Interviewer: The target is Holliday junction resolvase, with this sequence: MTHEELCEATARKFVQTFALWEVKGKWENPDVITWNSSGRSTIYEIKMSRSDFLADFKKKCRQAENKKAGCKFYYVCYGDFIKKEDVPENWGLIHYINGKFKIIKYPPSDWELRNEDINRDRDLQGEIIMLVNFILCNKYYNQQRYCFNKRYKR

The starting design is an 84-residue minibinder: MSRLQKNLQEFLDNARERYEKNPDDKEIAFEFYALLIVMKMLTKGDPELAAVRAEVLEDLKRVGAILEKKYGDDPMFQKIKSLL

A model of the two together, with the target as the first chain:
Amino acid sequence: MTHEELCEATARKFVQTFALWEVKGKWENPDVITWNSSGRSTIYEIKMSRSDFLADFKKKCRQAENKKAGCKFYYVCYGDFIKKEDVPENWGLIHYINGKFKIIKYPPSDWELRNEDINRDRDLQGEIIMLVNFILCNKYYNQQRYCFNKRYKR
Amino acid sequence: MSRLQKNLQEFLDNARERYEKNPDDKEIAFEFYALLIVMKMLTKGDPELAAVRAEVLEDLKRVGAILEKKYGDDPMFQKIKSLL
């Protein structure tokens, strides 16, 4: 299974309203981003190896003060090489094993975030640009890297 | 006004100005309309974003009516509008 294949599988599994995978943004390129009907977003970062995870973890620590896309964040690994104790407190963890997703750790819930500004560190402009680019230019760039929840097509 | 509210207000103001300086540029108009739809969705339910959301909703009504008259039969306009 390739990184892109797991990105697509993750997007299709966890889409709430709609999702993009392998997104080209202005400042960042999330592996998967989903939005719910209230406009809250979730980022899924796909890891195919532990070395890939450790390299990414170092980069995120150096960039912790920067705004980034997403309200909620998960790591998704192909296997079980990332453990619950490996991920930051505010990140969730999902294992993909034998064609199945298993949530190992949840990020803070909406109730836990309600007493804080959920958009305080969110790069909402970056998310807007991703969506506008999808709408206008998906034919030429990322047109095949999206899905809708079938309930929301009604 | 929060820092996010200020940043989004400035972003909206710049996009609106670009559209209003180029009202007959179809690509700029569709970009602005798509931006307004997305901002409506992404600002929902946040009281700190209520002011910019109110402007987005007013712009959507105004620009939507203009573009319906100019481009109502355009397939791309209908695609963008369908996200409302």

Designer: All structures and binding effects here are predictions from computer-modelled interfaces, not measurements.

Interviewer: The first variant changes the binder's L to T at position 49, in helix 3, where the leucine only grazes the target's L124. What happens?

Designer: It is predicted to weaken binding, and no reliable bound arrangement emerges. Such a faint contact hardly explains that. Threonine is more polar and less suited to helices, so it may unsettle the binder itself. The starting design remains the reference, our basis for comparison.

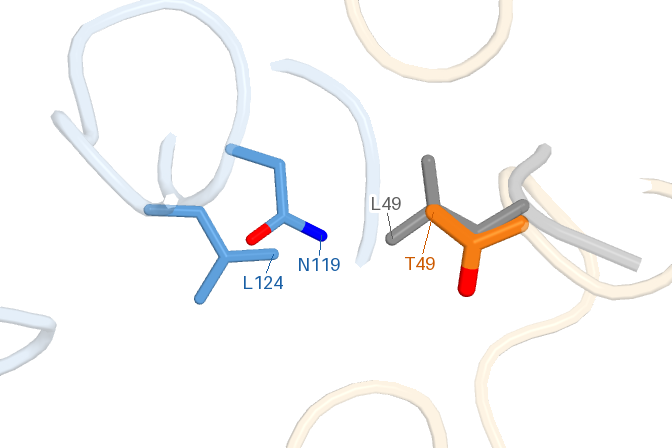
L to T at position 49 near target N119 and L124, with the old side chain in gray, the new one in orange and target residues in blue. The close-ups each come from a single predicted structure, whose polar contacts are dashed; the text counts only contacts that most of the models share.

Interviewer: What about M to E at position 39? This helix 2 methionine rests against the target's I128.

Designer: Predicted binding is weaker, and the binder cannot be placed with confidence. A charged carboxylate is probably a poor neighbour for isoleucine, which offers nothing to replace the water it would shed. Methionine stays.

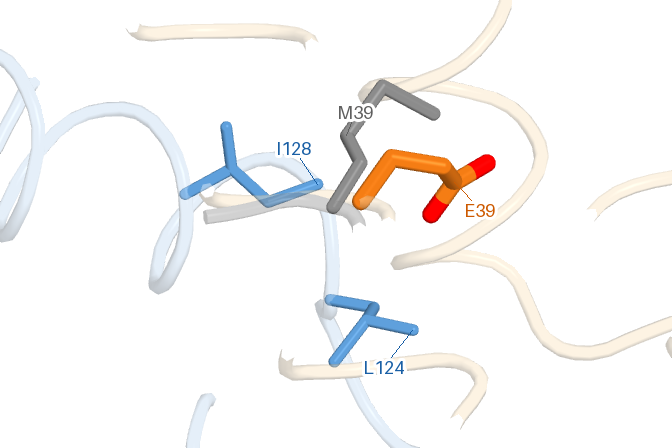
M to E at position 39, overlaid on the reference's pose, with target L124 and I128.

Interviewer: Also in helix 2, L42 nestles among the target's W35, G39, L124, E127, I128 and L131. How does L to I at position 42 fare?

Designer: That substitution is predicted to be neutral, so leucine is kept. Isoleucine holds on to target L124, E127 and I128 but no longer reaches W35, G39 or L131. Similar hydrophobic bulk appears to be enough here, even in a different shape.

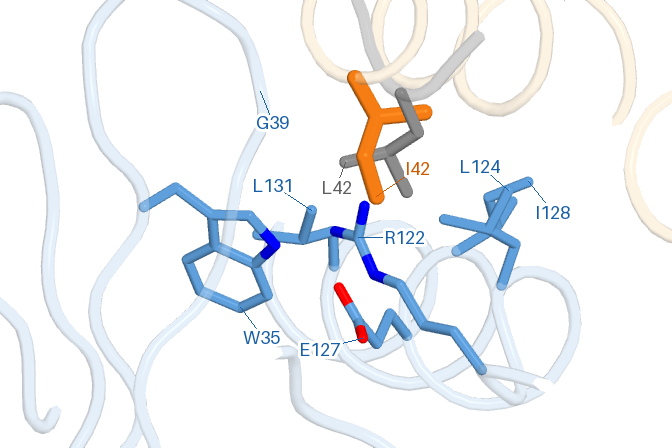
L to I at position 42, with target W35, G39, L124, E127, I128 and L131.

Interviewer: Next door is M to Y at position 41. The methionine just brushes the target's G39 and L131.

Designer: This is predicted to strengthen binding greatly, and it becomes the reference. The tyrosine packs against target W35 and G39 and forms a hydrogen bond to the backbone of N36. Although the binder's A34 loses its contact with target I135, a rigid ring with a polar tip seems to use this strand surface much better than flexible methionine does.

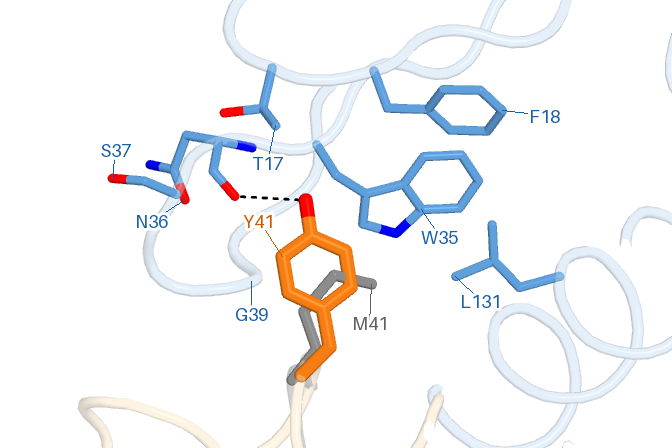
M to Y at position 41, with target residues including W35, N36, G39 and L131.

Interviewer: In helix 1, L8 leans on the target's L124. What does L to A at position 8 do?

Designer: Predicted binding is essentially unchanged. Alanine scarcely reaches L124, while the binder's G45 gains a backbone-to-backbone hydrogen bond with target S38. Either the leucine contact matters little or the new bond offsets its loss. The reference retains L8.

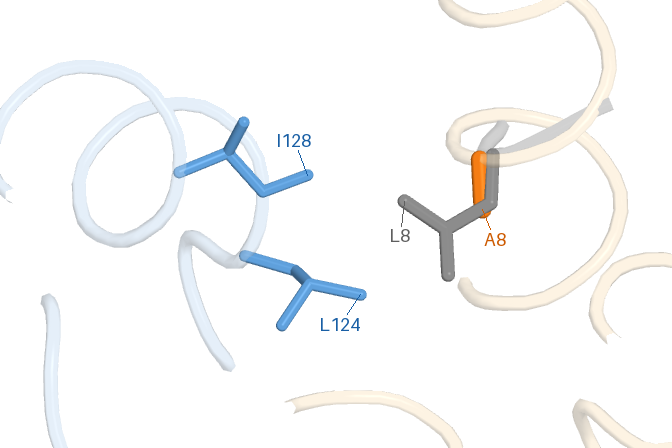
L to A at position 8, with target L124 and I128.

Interviewer: A turn along that helix, F11 lies against the target's Q125 and I128. And F to R at position 11?

Designer: Affinity is expected to fall sharply, and the modelling settles on no dependable complex. The phenyl ring likely shields the nonpolar I128, a job for which a flexible, charged arginine is poorly suited. F11 is retained.

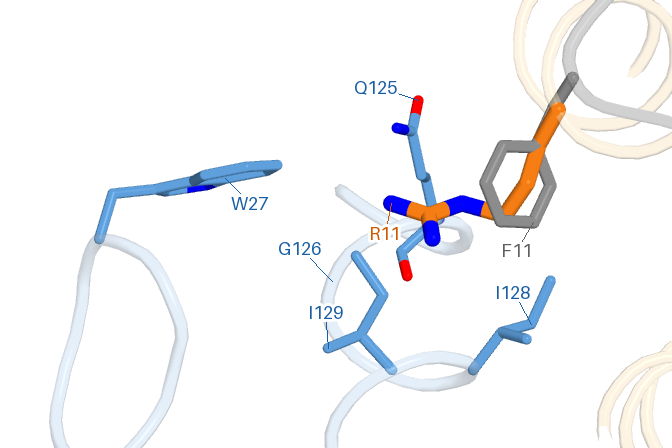
F to R at position 11, overlaid on the reference's pose, with target residues including Q125 and I128.

Interviewer: In the loop after helix 2, K44 makes glancing contact with the target's S37 and S38. What follows from K to H at position 44?

Designer: The substitution is predicted to be deleterious, so lysine stays. Histidine only skims S38. The binder's Y41 picks up target L131, but its L42 loses target W35. A loop change may thus shift the neighbouring helix, though these small differences don't clearly account for the result.

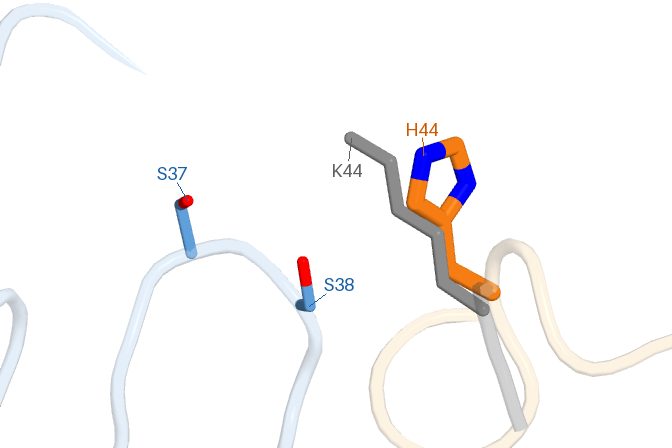
K to H at position 44, with target S37 and S38.

Interviewer: Back to the methionine that touches target I128: how about M to N at position 39?

Designer: It is predicted to destabilize the complex severely, again leaving no trustworthy placement. Asparagine is uncharged, so charge alone cannot explain both results at this position. Both replacements are polar and shorter than methionine, which suggests that I128 needs a nonpolar partner with enough reach. M39 is kept.

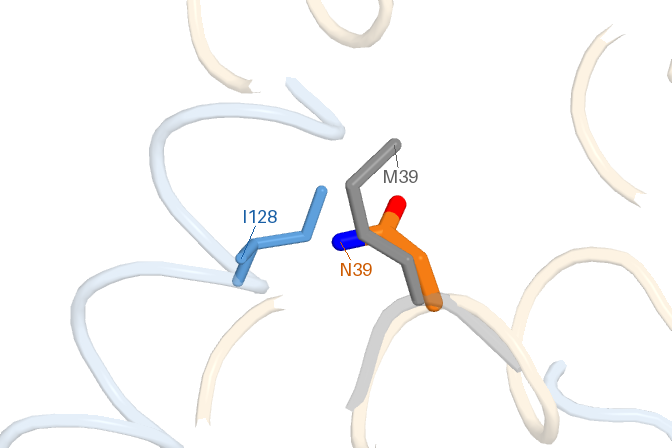
M to N at position 39, overlaid on the reference's pose, with target I128.

Interviewer: In helix 4, L83 contacts the target's I135. What is the prediction for L to Y at position 83?

Designer: It is expected to enhance affinity, and the new reference carries both Y41 and Y83. The tyrosine keeps I135 and extends to target F134, while the binder's I80 also packs against I135. The larger ring probably covers more of this hydrophobic stretch of target helix, with its hydroxyl free to face water.

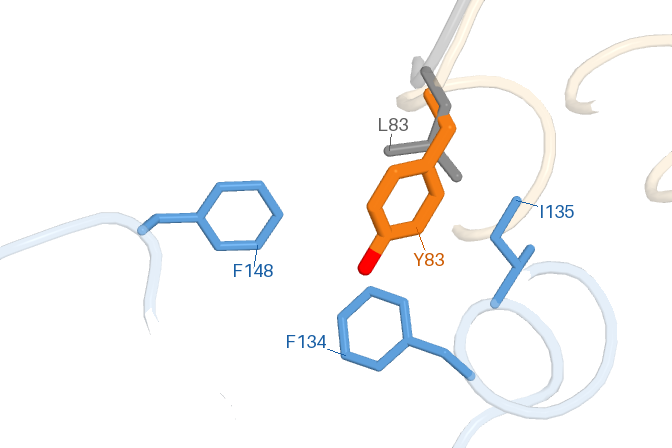
L to Y at position 83, with target F134, I135 and F148.

Interviewer: Then comes L to A at position 42, at the leucine surrounded by target W35, G39, L124, E127, I128 and L131.

Designer: Predicted binding is much weaker, so L42 stays. Alanine touches only I128. The binder's Y41 also loses both its packing on W35 and its hydrogen bond to N36, and a new contact between binder L35 and target V132 doesn't make up for it. Taken with the isoleucine result, this suggests that position 42 needs hydrophobic bulk, both to fill its site and perhaps to keep the neighbouring tyrosine seated.

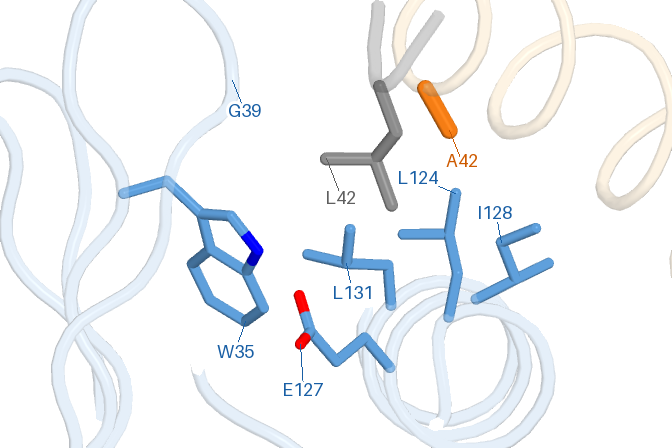
L to A at position 42, with target W35, G39, L124, E127, I128 and L131.

Interviewer: V38, in helix 2, sits against the target's I128, L131 and V132. What about V to R at position 38?

Designer: Arginine is predicted to weaken binding drastically, and no convincing bound structure results. Valine's partners are all nonpolar, so a long, charged side chain would probably be both crowded and cut off from water. The reference keeps valine.

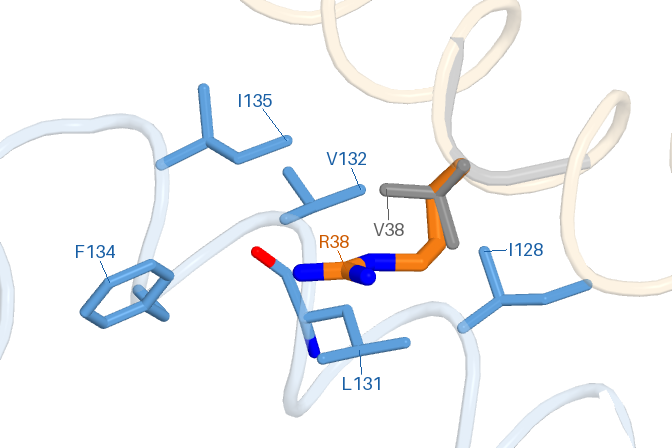
V to R at position 38, overlaid on the reference's pose, with target I128, L131, V132, F134 and I135.

Interviewer: E55, in helix 3, has no consistent contact with the target. How does E to Q at position 55 compare?

Designer: Affinity is expected to stay about the same. Glutamine makes no lasting contact either, so removing this charge apparently matters little to the interface. The substitution isn't carried forward.

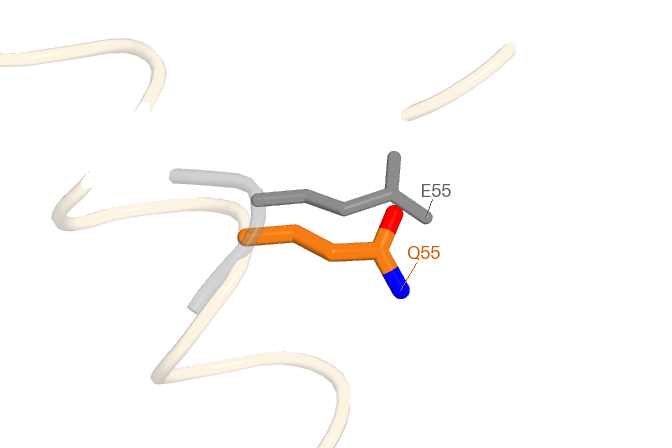
E to Q at position 55, with no target residue near enough to be shown.

Interviewer: Near the start of helix 1, L4 packs against the target's L124 in the current reference. What does L to F at position 4 bring?

Designer: This one is predicted to stabilize the complex, and F4 joins Y41 and Y83 in the reference. Phenylalanine contacts target N119 as well as L124. Nearby, the binder's D46 now packs against target N115, and its E48 forms a hydrogen bond to N119. The broader ring may help this whole edge of the interface settle into place.

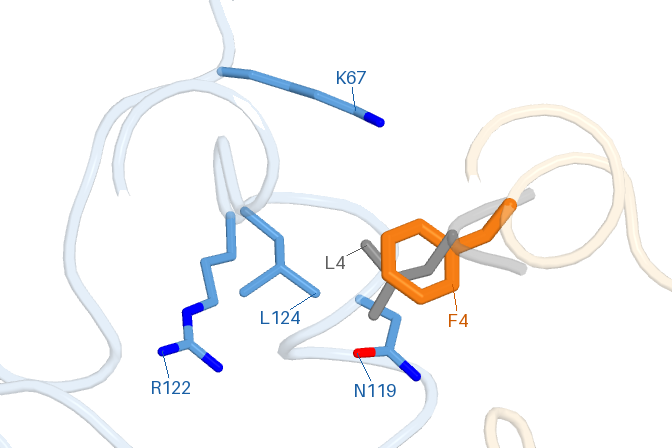
L to F at position 4, with target K67, N119, R122 and L124.

Interviewer: That loop residue, D46, also has a hydrogen bond to target N119, besides touching N115. What happens with D to Y at position 46?

Designer: The predicted effect is neutral, and aspartate stays. Tyrosine switches partners, packing against target R40 and D117 and hydrogen bonding to R122. The backbones of binder K44 and G45 bond to R40, and binder Y41 touches target G39. However, binder F4 and E48 lose target N119, and binder L42 loses target W35. The gains and losses seem to cancel.

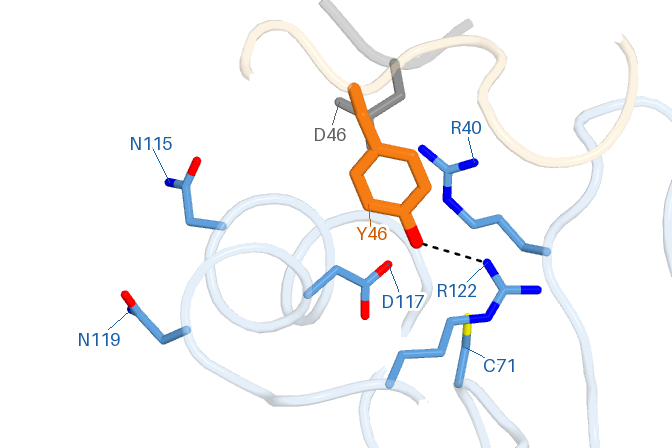
D to Y at position 46, with target residues including R40, N115, D117, N119 and R122.

Interviewer: And D to E at position 46, starting from the same contacts with target N115 and N119?

Designer: Predicted binding is neither appreciably stronger nor weaker, so D46 remains. The longer glutamate trades those contacts for salt bridges with target R40 and R122. Binder Y41 touches target G39, and binder G45 makes a backbone hydrogen bond with target S38. This polar region apparently accepts several arrangements, perhaps because water competes for such interactions and leaves little net gain.

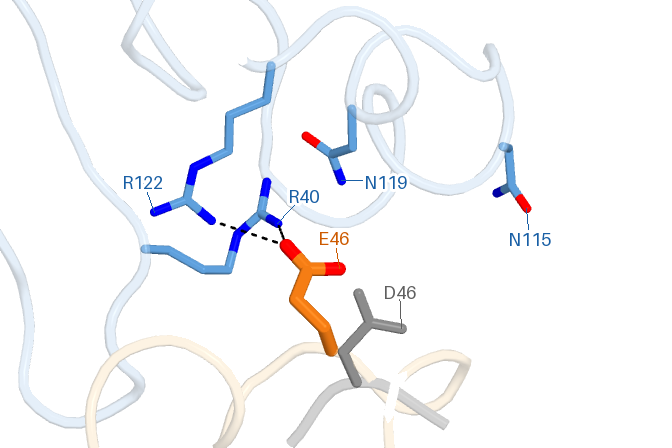
D to E at position 46, with target R40, N115, N119 and R122.

Interviewer: At the start of helix 3, P47 lightly touches the target's N115. What about P to Q at position 47?

Designer: No real change in affinity is expected. Glutamine has no persistent target contact, suggesting that neither the light touch nor proline's rigidity contributes much. The reference is unchanged.

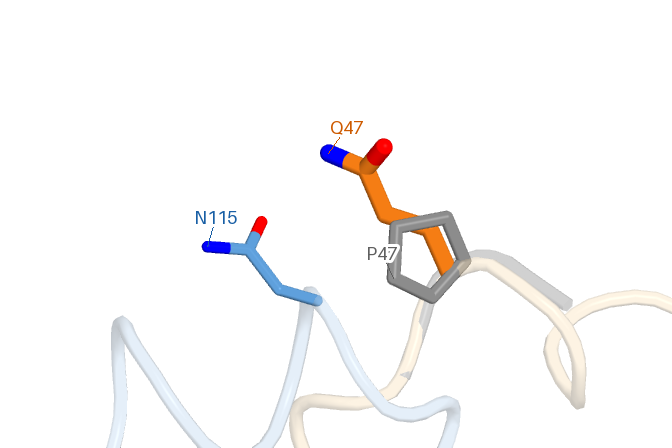
P to Q at position 47, with target N115.

Interviewer: In helix 2, E31 packs against the target's L136. How does E to A at position 31 turn out?

Designer: It is predicted to be strongly deleterious, so glutamate is kept. Alanine makes only marginal contact with target V132 and L136. Farther away, binder D46 loses target N115, and binder E48 loses its hydrogen bond to N119. Glutamate's methylene groups may provide useful packing that helps orient the binder, though this variant cannot separate the effects of length and charge.

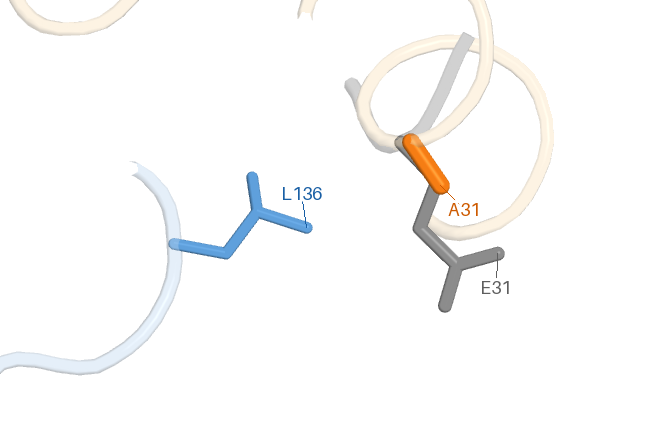
E to A at position 31, with target L136.

Interviewer: Which design comes out best overall?

Designer: The one combining M to Y at position 41, L to Y at position 83 and L to F at position 4. Its predicted binding is much stronger than the starting design's, and its interface is modelled with confidence.

Its sequence is: MSRFQKNLQEFLDNARERYEKNPDDKEIAFEFYALLIVMKYLTKGDPELAAVRAEVLEDLKRVGAILEKKYGDDPMFQKIKSYL

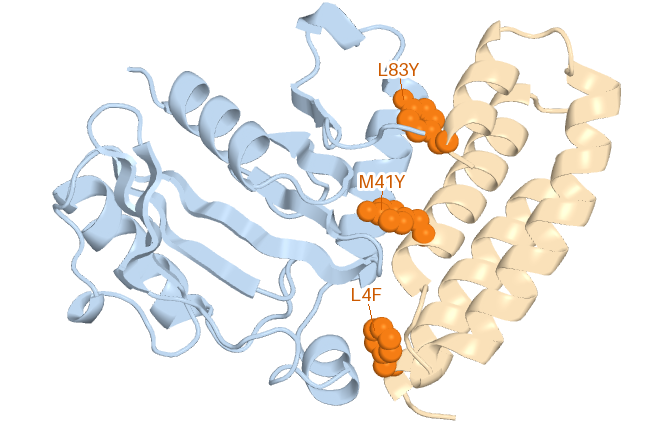
The whole final complex, with the target in pale blue, the binder in pale orange and side chains that differ from the start as orange spheres.

Interviewer: So what does this target want from a binder?

Designer: The predictions favor nonpolar coverage of the target's helical surface from L124 to L136. On the binder, that means F11 and M39 against I128, a compact V38 against I128, L131 and V132, and a bulky leucine or isoleucine at position 42. Position 31 does better with glutamate than alanine beside target L136.

Around that core, they favor aromatic rings that extend existing contacts. Binder Y41 brings the largest predicted gain, reaching target W35 and the N36 backbone, while Y83 covers F134 and I135, and F4 spans N119 and L124. Binder positions 8, 46, 47 and 55 tolerate the substitutions tried, without predicted benefit.

The changes to avoid are arginine at positions 11 or 38, polar residues at 39, and trimming 31 or 42 to alanine. Even light contacts call for care, since histidine at 44 and threonine at 49 are both predicted to weaken binding.